Target, a tellurite methyltransferase from Planctomycetia: MSDVLGRETFESIYAGTPAWDIGRPQRALVEVADRVTGTVLDAGCGTGENALFFAGRGHPVLGIDFLEGPIMESRRKAEERGLDAEFARMDALTLLGLDRHFDTVIDSGLFHVFSDEDRARYVAGLAHVTSPGGRLFLL

Starting binder, a 114-residue nanobody (VHH): QVQLVESGGGLVQAGGSLRLSCAASGSLSSVDQMGWYRQAPGKQRELVAAILSRGWTLYADSVKGRFTLSRDNAKNTVYLQMNSLKPEDTAVYYCNVLKGDNYWGQGTQVTVSS

Predicted starting complex, target first:
Amino acid sequence: MSDVLGRETFESIYAGTPAWDIGRPQRALVEVADRVTGTVLDAGCGTGENALFFAGRGHPVLGIDFLEGPIMESRRKAEERGLDAEFARMDALTLLGLDRHFDTVIDSGLFHVFSDEDRARYVAGLAHVTSPGGRLFLL
Amino acid sequence: QVQLVESGGGLVQAGGSLRLSCAASGSLSSVDQMGWYRQAPGKQRELVAAILSRGWTLYADSVKGRFTLSRDNAKNTVYLQMNSLKPEDTAVYYCNVLKGDNYWGQGTQVTVSS
């Protein structure tokens, strides 16, 4: 039986302001910012703070989340802050179908929420979208 | 608000082709997502193909290489060219737009006979 969190669970959490949504980027990413290079994928971007941090540093960024609400909020923040960041509603388990590659791929908390089967599919997707010589950061 | 009109569904023999169209009311921008999902009887609705923000494309593995998604911005229309159709492609196909909110069409039936 799969132990992954479902859409309803995530939608319930994002109906309010979740405890981990502090309105700013995660400290761990700020501390490693100098190691982030080139184009950036933020998998599980939530309401966009990590993606927007890297966009502000000049990286081309795509943030993905499977929930509409977080993506709409991320886009609103990008517009308000004048940042050129891209956000898309996408199930991270479909990354194998994305014809695009990134120099840095960031997992923002998705790796640990998947079942073993879904996690394997997710990792294959992350590998697919990572450019040769690219880097993956798991948070 | 956005209204979506799908067309182009129908009955086709295996190996055949169909082209689905989805026309959207109102203006769509480069950040808006448009795409196609499908639902076979007794199954969950699944992604078929989408144009993400800024024109990037996403295809389900089961249709990659057989289906081609394209967009005519002047007509606010997205097309799904479906080639080499198989009986397992039989489903109701739904157009979807993500623009400030999540919009769905009424669906168009595609039936592929062997």

The site centred on a target strand running from Glu86 to Arg89. On one side lay a helix carrying Glu68, Ile71, Met72 and Arg75, and on the other a patch formed by Met90, Thr94, Gly97 and Leu98. In the starting model, the binder's CDR1 met Arg75 and the strand, CDR2 stretched from Asp84 to the Met90 patch, and CDR3 lay against Glu68, Met72 and Arg89.

Every structure and binding outcome here was computed, and nothing was measured. Residues are numbered sequentially along each chain, not by an antibody scheme. Each variant was made from the baseline, the best design up to that point, and compared with it.

## Thr57 to Ile

The binder's Thr57, in CDR2, only grazed target Gly97, Leu98 and Asp99. Mutating it to Ile was predicted to strengthen binding, and the variant became the baseline.

Ile57 merely brushed Gly97, and the binder's Lys64 lost a hydrogen bond to the backbone of target Leu96, so the contacts did not explain the gain. Ile favors an extended backbone and may have steadied this stretch of the binder.

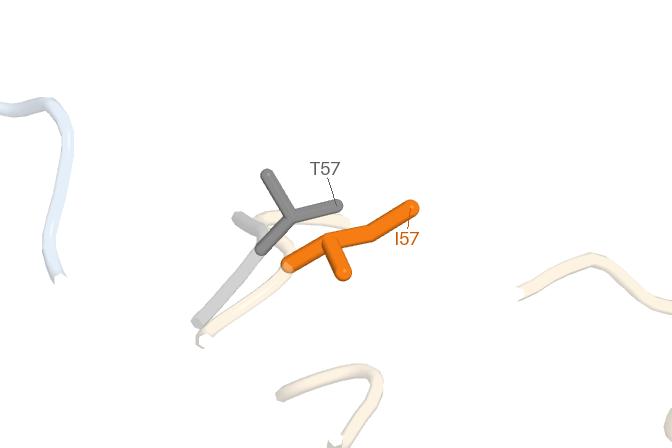
Thr57 to Ile, with no target residue near enough to draw; close-ups show the old side chain in gray, the new one in orange and target residues in blue. In every panel, a dashed line is a polar contact in that particular model; the text follows the consensus of the predictions, so the two can differ.

## Val31 to Asp

In CDR1, the binder's Val31 had no steady target contact in the current baseline. With Asp in its place, computed binding went up, and the mutation was kept.

The backbone of Asp31 hydrogen-bonded to target Arg75, as that of Val31 had in the starting model. The binder's Ser53 gained a hydrogen bond to target Glu86, while its Tyr37 and Asn102 lost theirs to Arg89 and Glu68, respectively. An acid plausibly suited the neighborhood of Arg75, although no salt bridge appeared in this model.

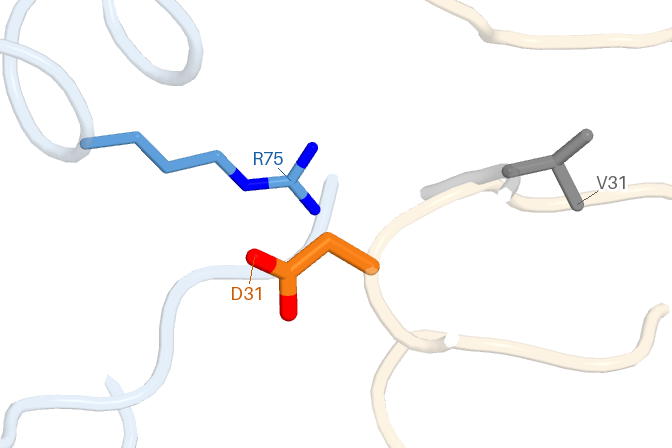
Val31 to Asp beside target Arg75, with the old binder laid onto the new pose.

## Gly100 to Lys

The binder's Gly100, in CDR3, made only glancing contact with target Met72. The Lys variant came out far behind in the prediction and was dropped.

Lys100 touched Met72 just as lightly. Binder Tyr37 regained its bond to target Arg89 and the backbone of binder Leu98 bonded to target Arg75, but binder Asp31 and Gln33 both lost their bonds to Arg75. Replacing a flexible glycine may have disturbed the loops around that arginine in this background.

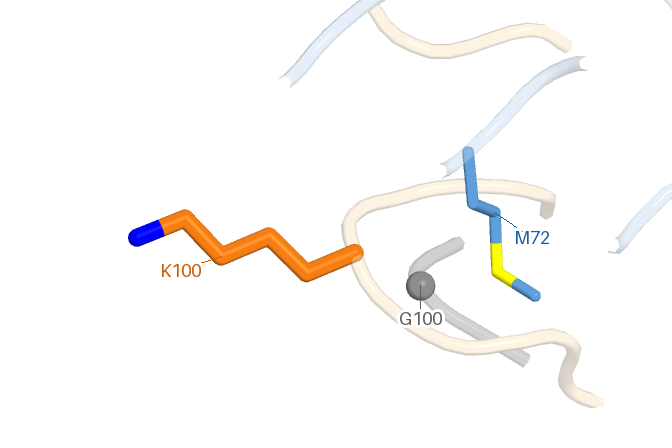
Gly100 to Lys next to target Met72.

## Leu52 to Phe

The binder's Leu52, in CDR2, sat loosely over target Ala88, Arg89, Met90 and Leu98. Enlarging it to Phe was expected to hurt binding, so the baseline stayed.

The ring did pack against Ala88 and Met90, and binder Trp56 gained contacts with target Leu62 and Glu86. However, binder Asp31 lost its bond to target Arg75, and binder Gln33 came away from Ala88. The extra bulk seemed to buy local packing at the expense of CDR1.

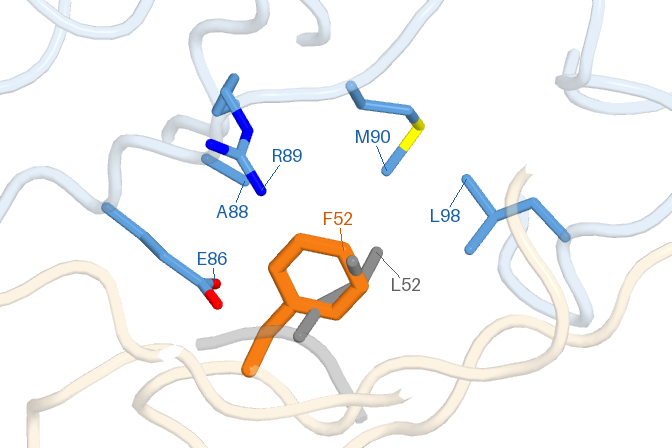
Leu52 to Phe among target Glu86, Ala88, Arg89, Met90 and Leu98.

## Asp32 to His and Lys99 to Asp

Neither the binder's Asp32 in CDR1 nor its Lys99 in CDR3 had a steady target contact. Changed together to His and Asp, they came out ahead in the prediction, and both were carried forward.

The new residues had no lasting contacts either. Elsewhere, binder Tyr37 and Asn102 recovered their bonds to target Arg89 and Glu68, and binder Leu52 settled against target Met90, while binder Ser53 lost its bond to Glu86. The benefit was presumably indirect and could not be assigned to either mutation.

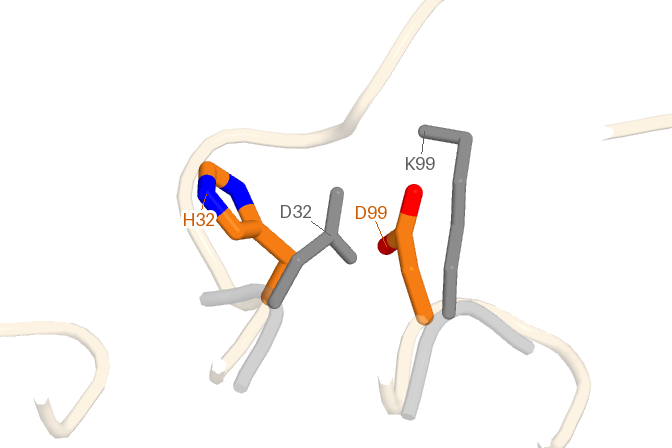
Lys99 to Asp and Asp32 to His, with no target residue close enough to draw.

## Leu52 to Phe and Gly100 to Lys

The binder's Leu52 now rested on target Ala88 and Met90, and its Gly100 still skimmed Met72. When Phe and Lys were introduced together, computed binding went down sharply, and the pair was set aside.

Phe52 kept the same partners, while Lys100 brushed target Glu68, Met72 and Arg89. Binder Asp99 and Asp101 formed salt bridges with target Arg75 and Arg89, respectively, but Asp101 also approached the like-charged Glu68. Binder Tyr37 and Asn96 lost their bonds to Arg89, and binder Leu98 left Glu68. The new salt bridges apparently could not make up for this rearrangement.

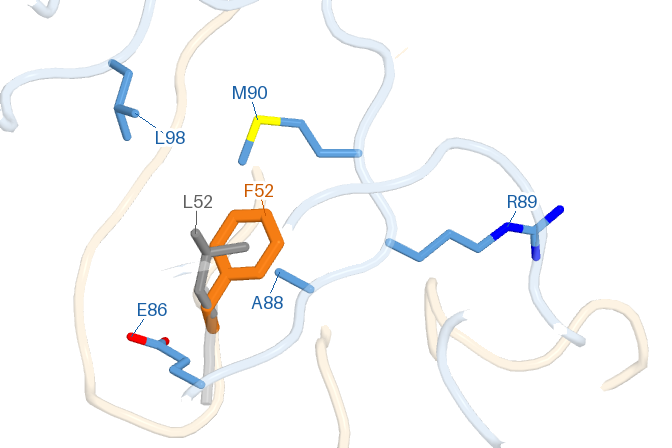
Leu52 to Phe in the double variant, with target Glu86, Ala88, Arg89, Met90 and Leu98.

## Leu58 to Asp and Tyr59 to Phe

In CDR2, the binder's Leu58 lay against target Met90, Thr94, Gly97 and Leu98, and its Tyr59 shared a backbone-to-backbone hydrogen bond with Gly97. Mutating them to Asp and Phe, respectively, was predicted to weaken binding greatly, and neither was kept.

The model could not place this binder reliably. Phe can make the same backbone bond as Tyr, so suspicion fell on the charge at position 58, though this variant could not separate the two.

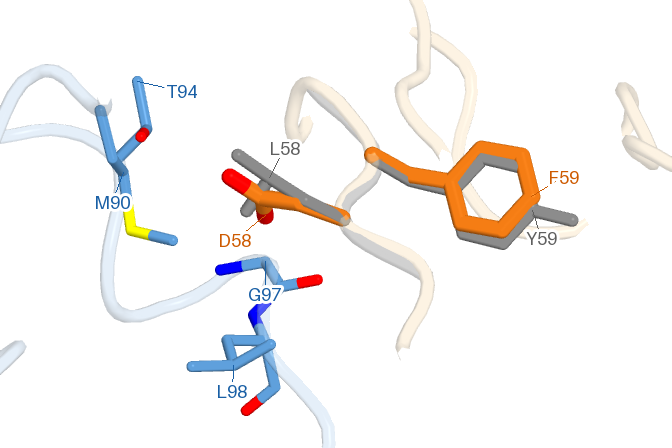
Leu58 to Asp and Tyr59 to Phe, laid onto the earlier pose beside target Met90, Thr94, Gly97 and Leu98.

## Ser53 to Tyr

The binder's Ser53, also in CDR2, lightly touched target Glu86 and Phe87. Tyr at this position was expected to hurt badly and was discarded.

No trustworthy pose emerged from which to read contacts. A small residue so near the target strand may simply have left no room for an aromatic ring.

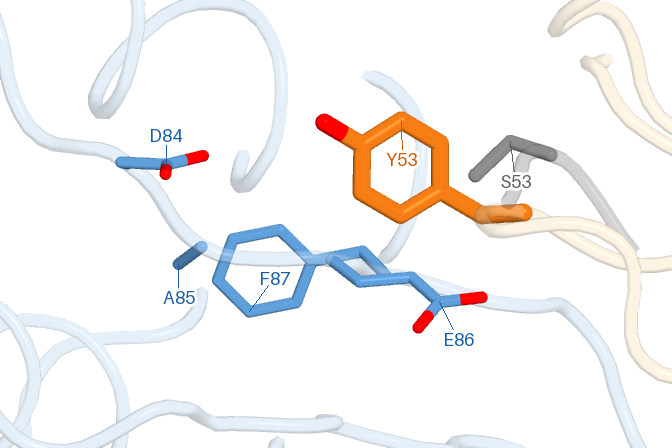
Ser53 to Tyr, laid onto the earlier pose near target Asp84, Ala85, Glu86 and Phe87.

## Leu58 to Asp

Here the binder's Leu58, with its contacts to target Met90, Thr94, Gly97 and Leu98, was changed to Asp alone. This variant fell far behind in the prediction, leaving the baseline in place.

Its position on the target was again uncertain. Asp58 was thus enough to produce a large predicted loss without Phe59, probably because a carboxylate pays heavily to shed water against a mostly nonpolar patch.

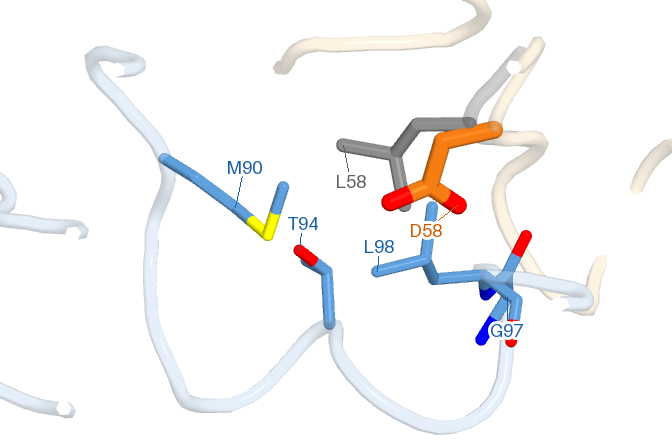
Leu58 to Asp, laid onto the earlier pose against target Met90, Thr94, Gly97 and Leu98.

## Asn102 to Leu

The binder's Asn102, in CDR3, hydrogen-bonded to target Glu68 and Arg89 and also packed against Glu68. Computed binding dropped steeply with Leu, which was not retained.

The prediction gave no dependable arrangement of the two proteins. Leu is close to Asn in size but its side chain cannot hydrogen-bond, so it likely left both charged target residues without this polar partner.

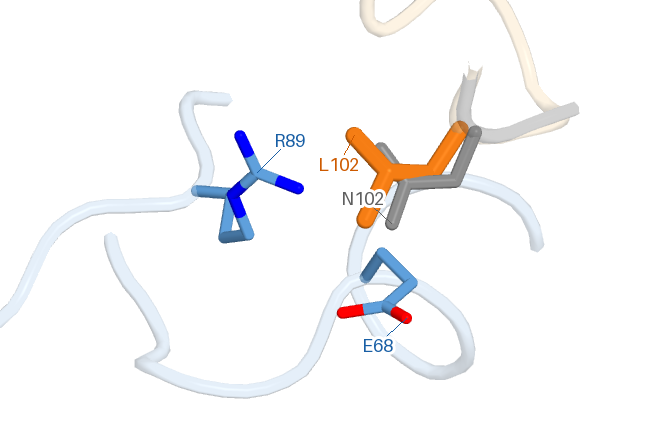
Asn102 to Leu, laid onto the earlier pose beside target Glu68 and Arg89.

## Met34 to Arg, Leu52 to Phe and Gly100 to Lys

The binder's Met34, in CDR1, had no steady target contact, its Leu52 lay on target Ala88 and Met90, and its Gly100 grazed Met72. Changing them to Arg, Phe and Lys, respectively, was predicted to strengthen binding, and all three entered the baseline.

Arg34 made no steady contact, Phe52 packed against Ala88, and Lys100 skimmed target Met72 and Glu79. Binder Asp31 gained a salt bridge to target Arg75 and a bond to the backbone of Phe87, despite nearing the acidic Glu86. Binder Leu58 kept only Met90 from its patch.

Phe52 and Lys100 had fared poorly on this same baseline, so adding Arg34 made the difference in their company. Position 34 usually points into a nanobody's core, and Arg may have acted by reshaping CDR1. It was never tried alone.

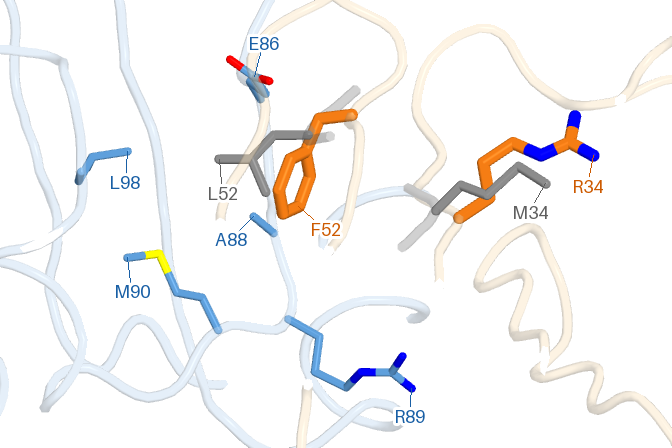
Leu52 to Phe and Met34 to Arg, with target Glu86, Ala88, Arg89, Met90 and Leu98.

## Arg54 to Tyr and Leu58 to Ser

In CDR2, the binder's Arg54 formed a salt bridge with target Asp84 and lay along Glu86, while its Leu58 touched target Met90. Substituting Tyr and Ser, respectively, was expected to hurt severely, and the baseline stood.

The variant had no convincing pose. It had given up both a charge pair and a hydrophobic contact, and either loss could have been responsible.

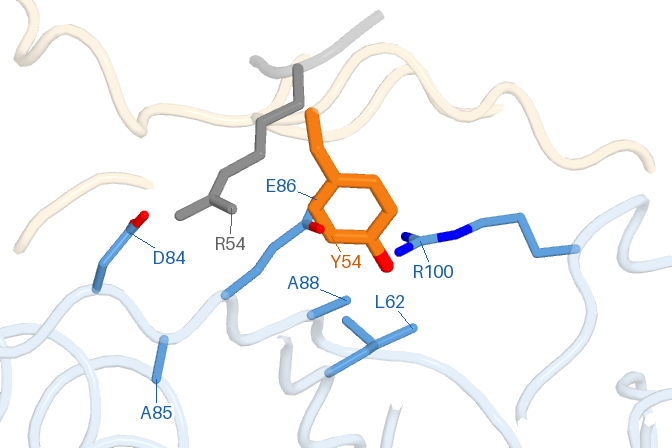
Arg54 to Tyr, laid onto the earlier pose near target Leu62, Asp84, Glu86 and Arg100.

## Leu98 to Pro

The binder's Leu98, in CDR3, nestled against target Glu68, Ile71, Met72 and Arg89, with a backbone hydrogen bond to Arg75. Pro came out far behind in the prediction and was dropped.

Pro98 only brushed Glu68 and Arg89, and the binder shifted. CDR2 gained packing on target Met90 and Thr94, but binder Asp31 lost its hold on Arg75. Proline's short ring and constrained backbone probably could not preserve the fit against the helix.

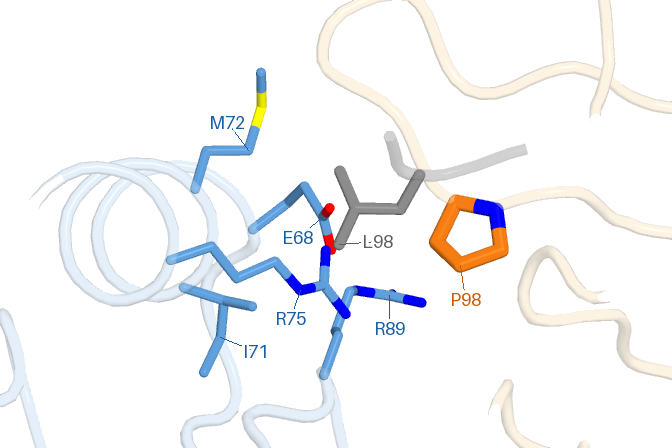
Leu98 to Pro among target Glu68, Ile71, Met72, Arg75 and Arg89.

## Asn102 to Asp

The binder's Asn102, still bridging target Glu68 and Arg89, was mutated to Asp. Computed binding was essentially unchanged, and the baseline kept Asn.

Asp102 formed a salt bridge with Arg89 but packed against Glu68, which shares its charge. Attraction and repulsion seemed to cancel, whereas the neutral amide could bond to both.

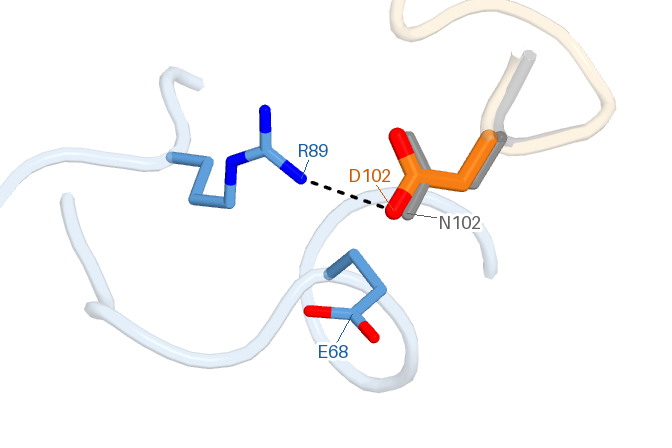
Asn102 to Asp with target Glu68 and Arg89.

## Gln33 to Phe and Trp56 to Phe

The binder's Gln33 hydrogen-bonded to target Arg75 and the backbone of Arg89, against which it also packed. Its Trp56 covered target Leu62, Glu86, Ala88, Leu98 and Arg100 and hydrogen-bonded to Glu86. Changing both to Phe was predicted to weaken binding greatly, and the variant was discarded.

The binder moved to a different surface, with Phe33 on target Ala120, Val123 and Ala124, and Phe56 on Glu117 and Ala120. Losing the hydrogen-bonding groups of both side chains may have undone the original pose, though their shares could not be separated.

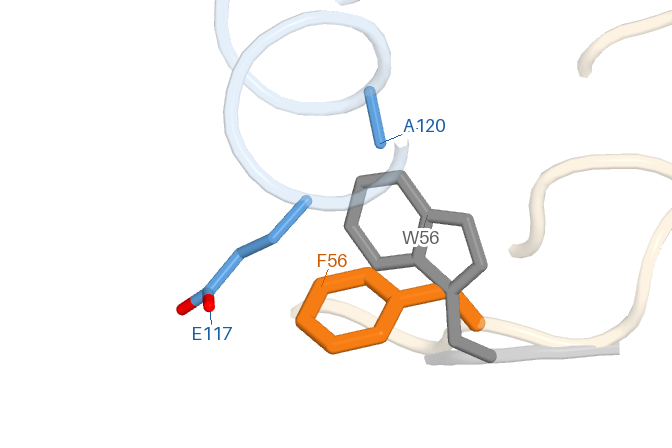
Trp56 to Phe with target Glu117 and Ala120, the old binder laid onto the new pose.

## Leu98 to Ser and Asp99 to Gly

The binder's Leu98 packed against target Glu68, Ile71, Met72 and Arg89 and bonded to Arg75 through its backbone, while its Asp99 grazed Met72 and Arg75. With Ser and Gly, respectively, computed binding went down, and neither was adopted.

Ser98 kept the backbone bond but none of the packing, and Gly99 touched as lightly as Asp had. Binder Lys100 gained contacts with target Arg76 and Glu79, but binder Asn96 and Asn102 lost their bonds to Arg89. The missing leucine was a likely cause, although the glycine may also have loosened CDR3.

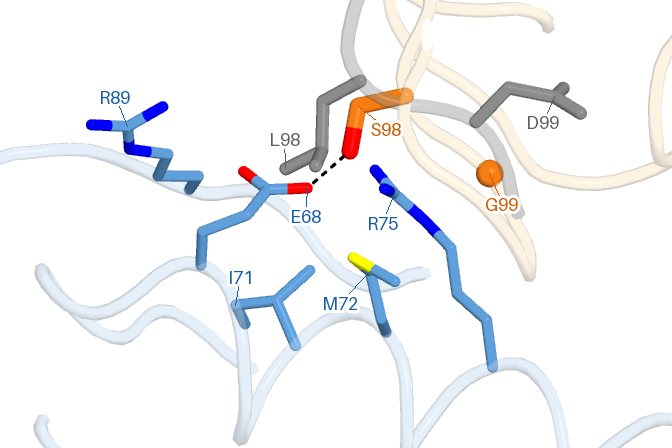
Leu98 to Ser and Asp99 to Gly near target Glu68, Ile71, Met72, Arg75 and Arg89.

## The best design

The best design carried Asp31, His32, Arg34, Phe52, Ile57, Asp99 and Lys100. It came out far ahead of the starting nanobody in the prediction, with a confidently modelled interface.

Final sequence: QVQLVESGGGLVQAGGSLRLSCAASGSLSSDHQRGWYRQAPGKQRELVAAIFSRGWILYADSVKGRFTLSRDNAKNTVYLQMNSLKPEDTAVYYCNVLDKDNYWGQGTQVTVSS

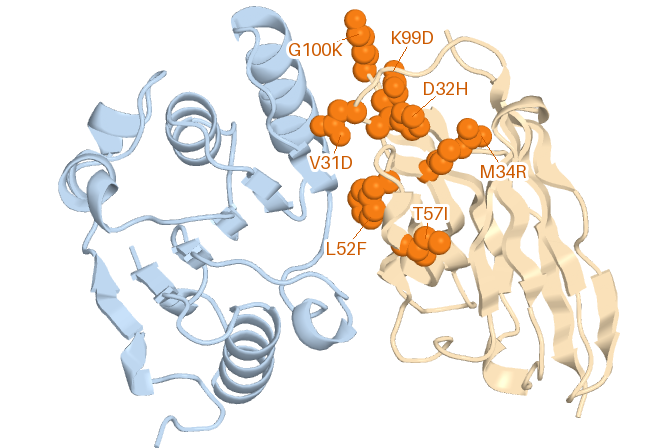
The whole final complex, with the target in pale blue, the binder in pale orange and side chains that differ from the start as orange spheres.

## What this target wants

The predictions favored polar partners for the target's Arg75 and Arg89. The binder supplied an acid at 31 for Arg75, Gln33 for both, and Tyr37, Asn96 and Asn102 for Arg89. Position 102, which also faced target Glu68, accepted Asn or Asp but not Leu.

They also favored hydrophobic side chains at binder 98, against target Ile71 and Met72, and at binder 58, against target Met90. The binder's Arg54, paired with target Asp84, and its broadly packed Trp56 looked worth keeping, although each was changed only alongside another mutation.

The predictions argued against an acid at binder 58, a bulky ring at 53 and proline at 98. Phe52 and Lys100 were favored only together with Arg34, so those three are best treated as a set.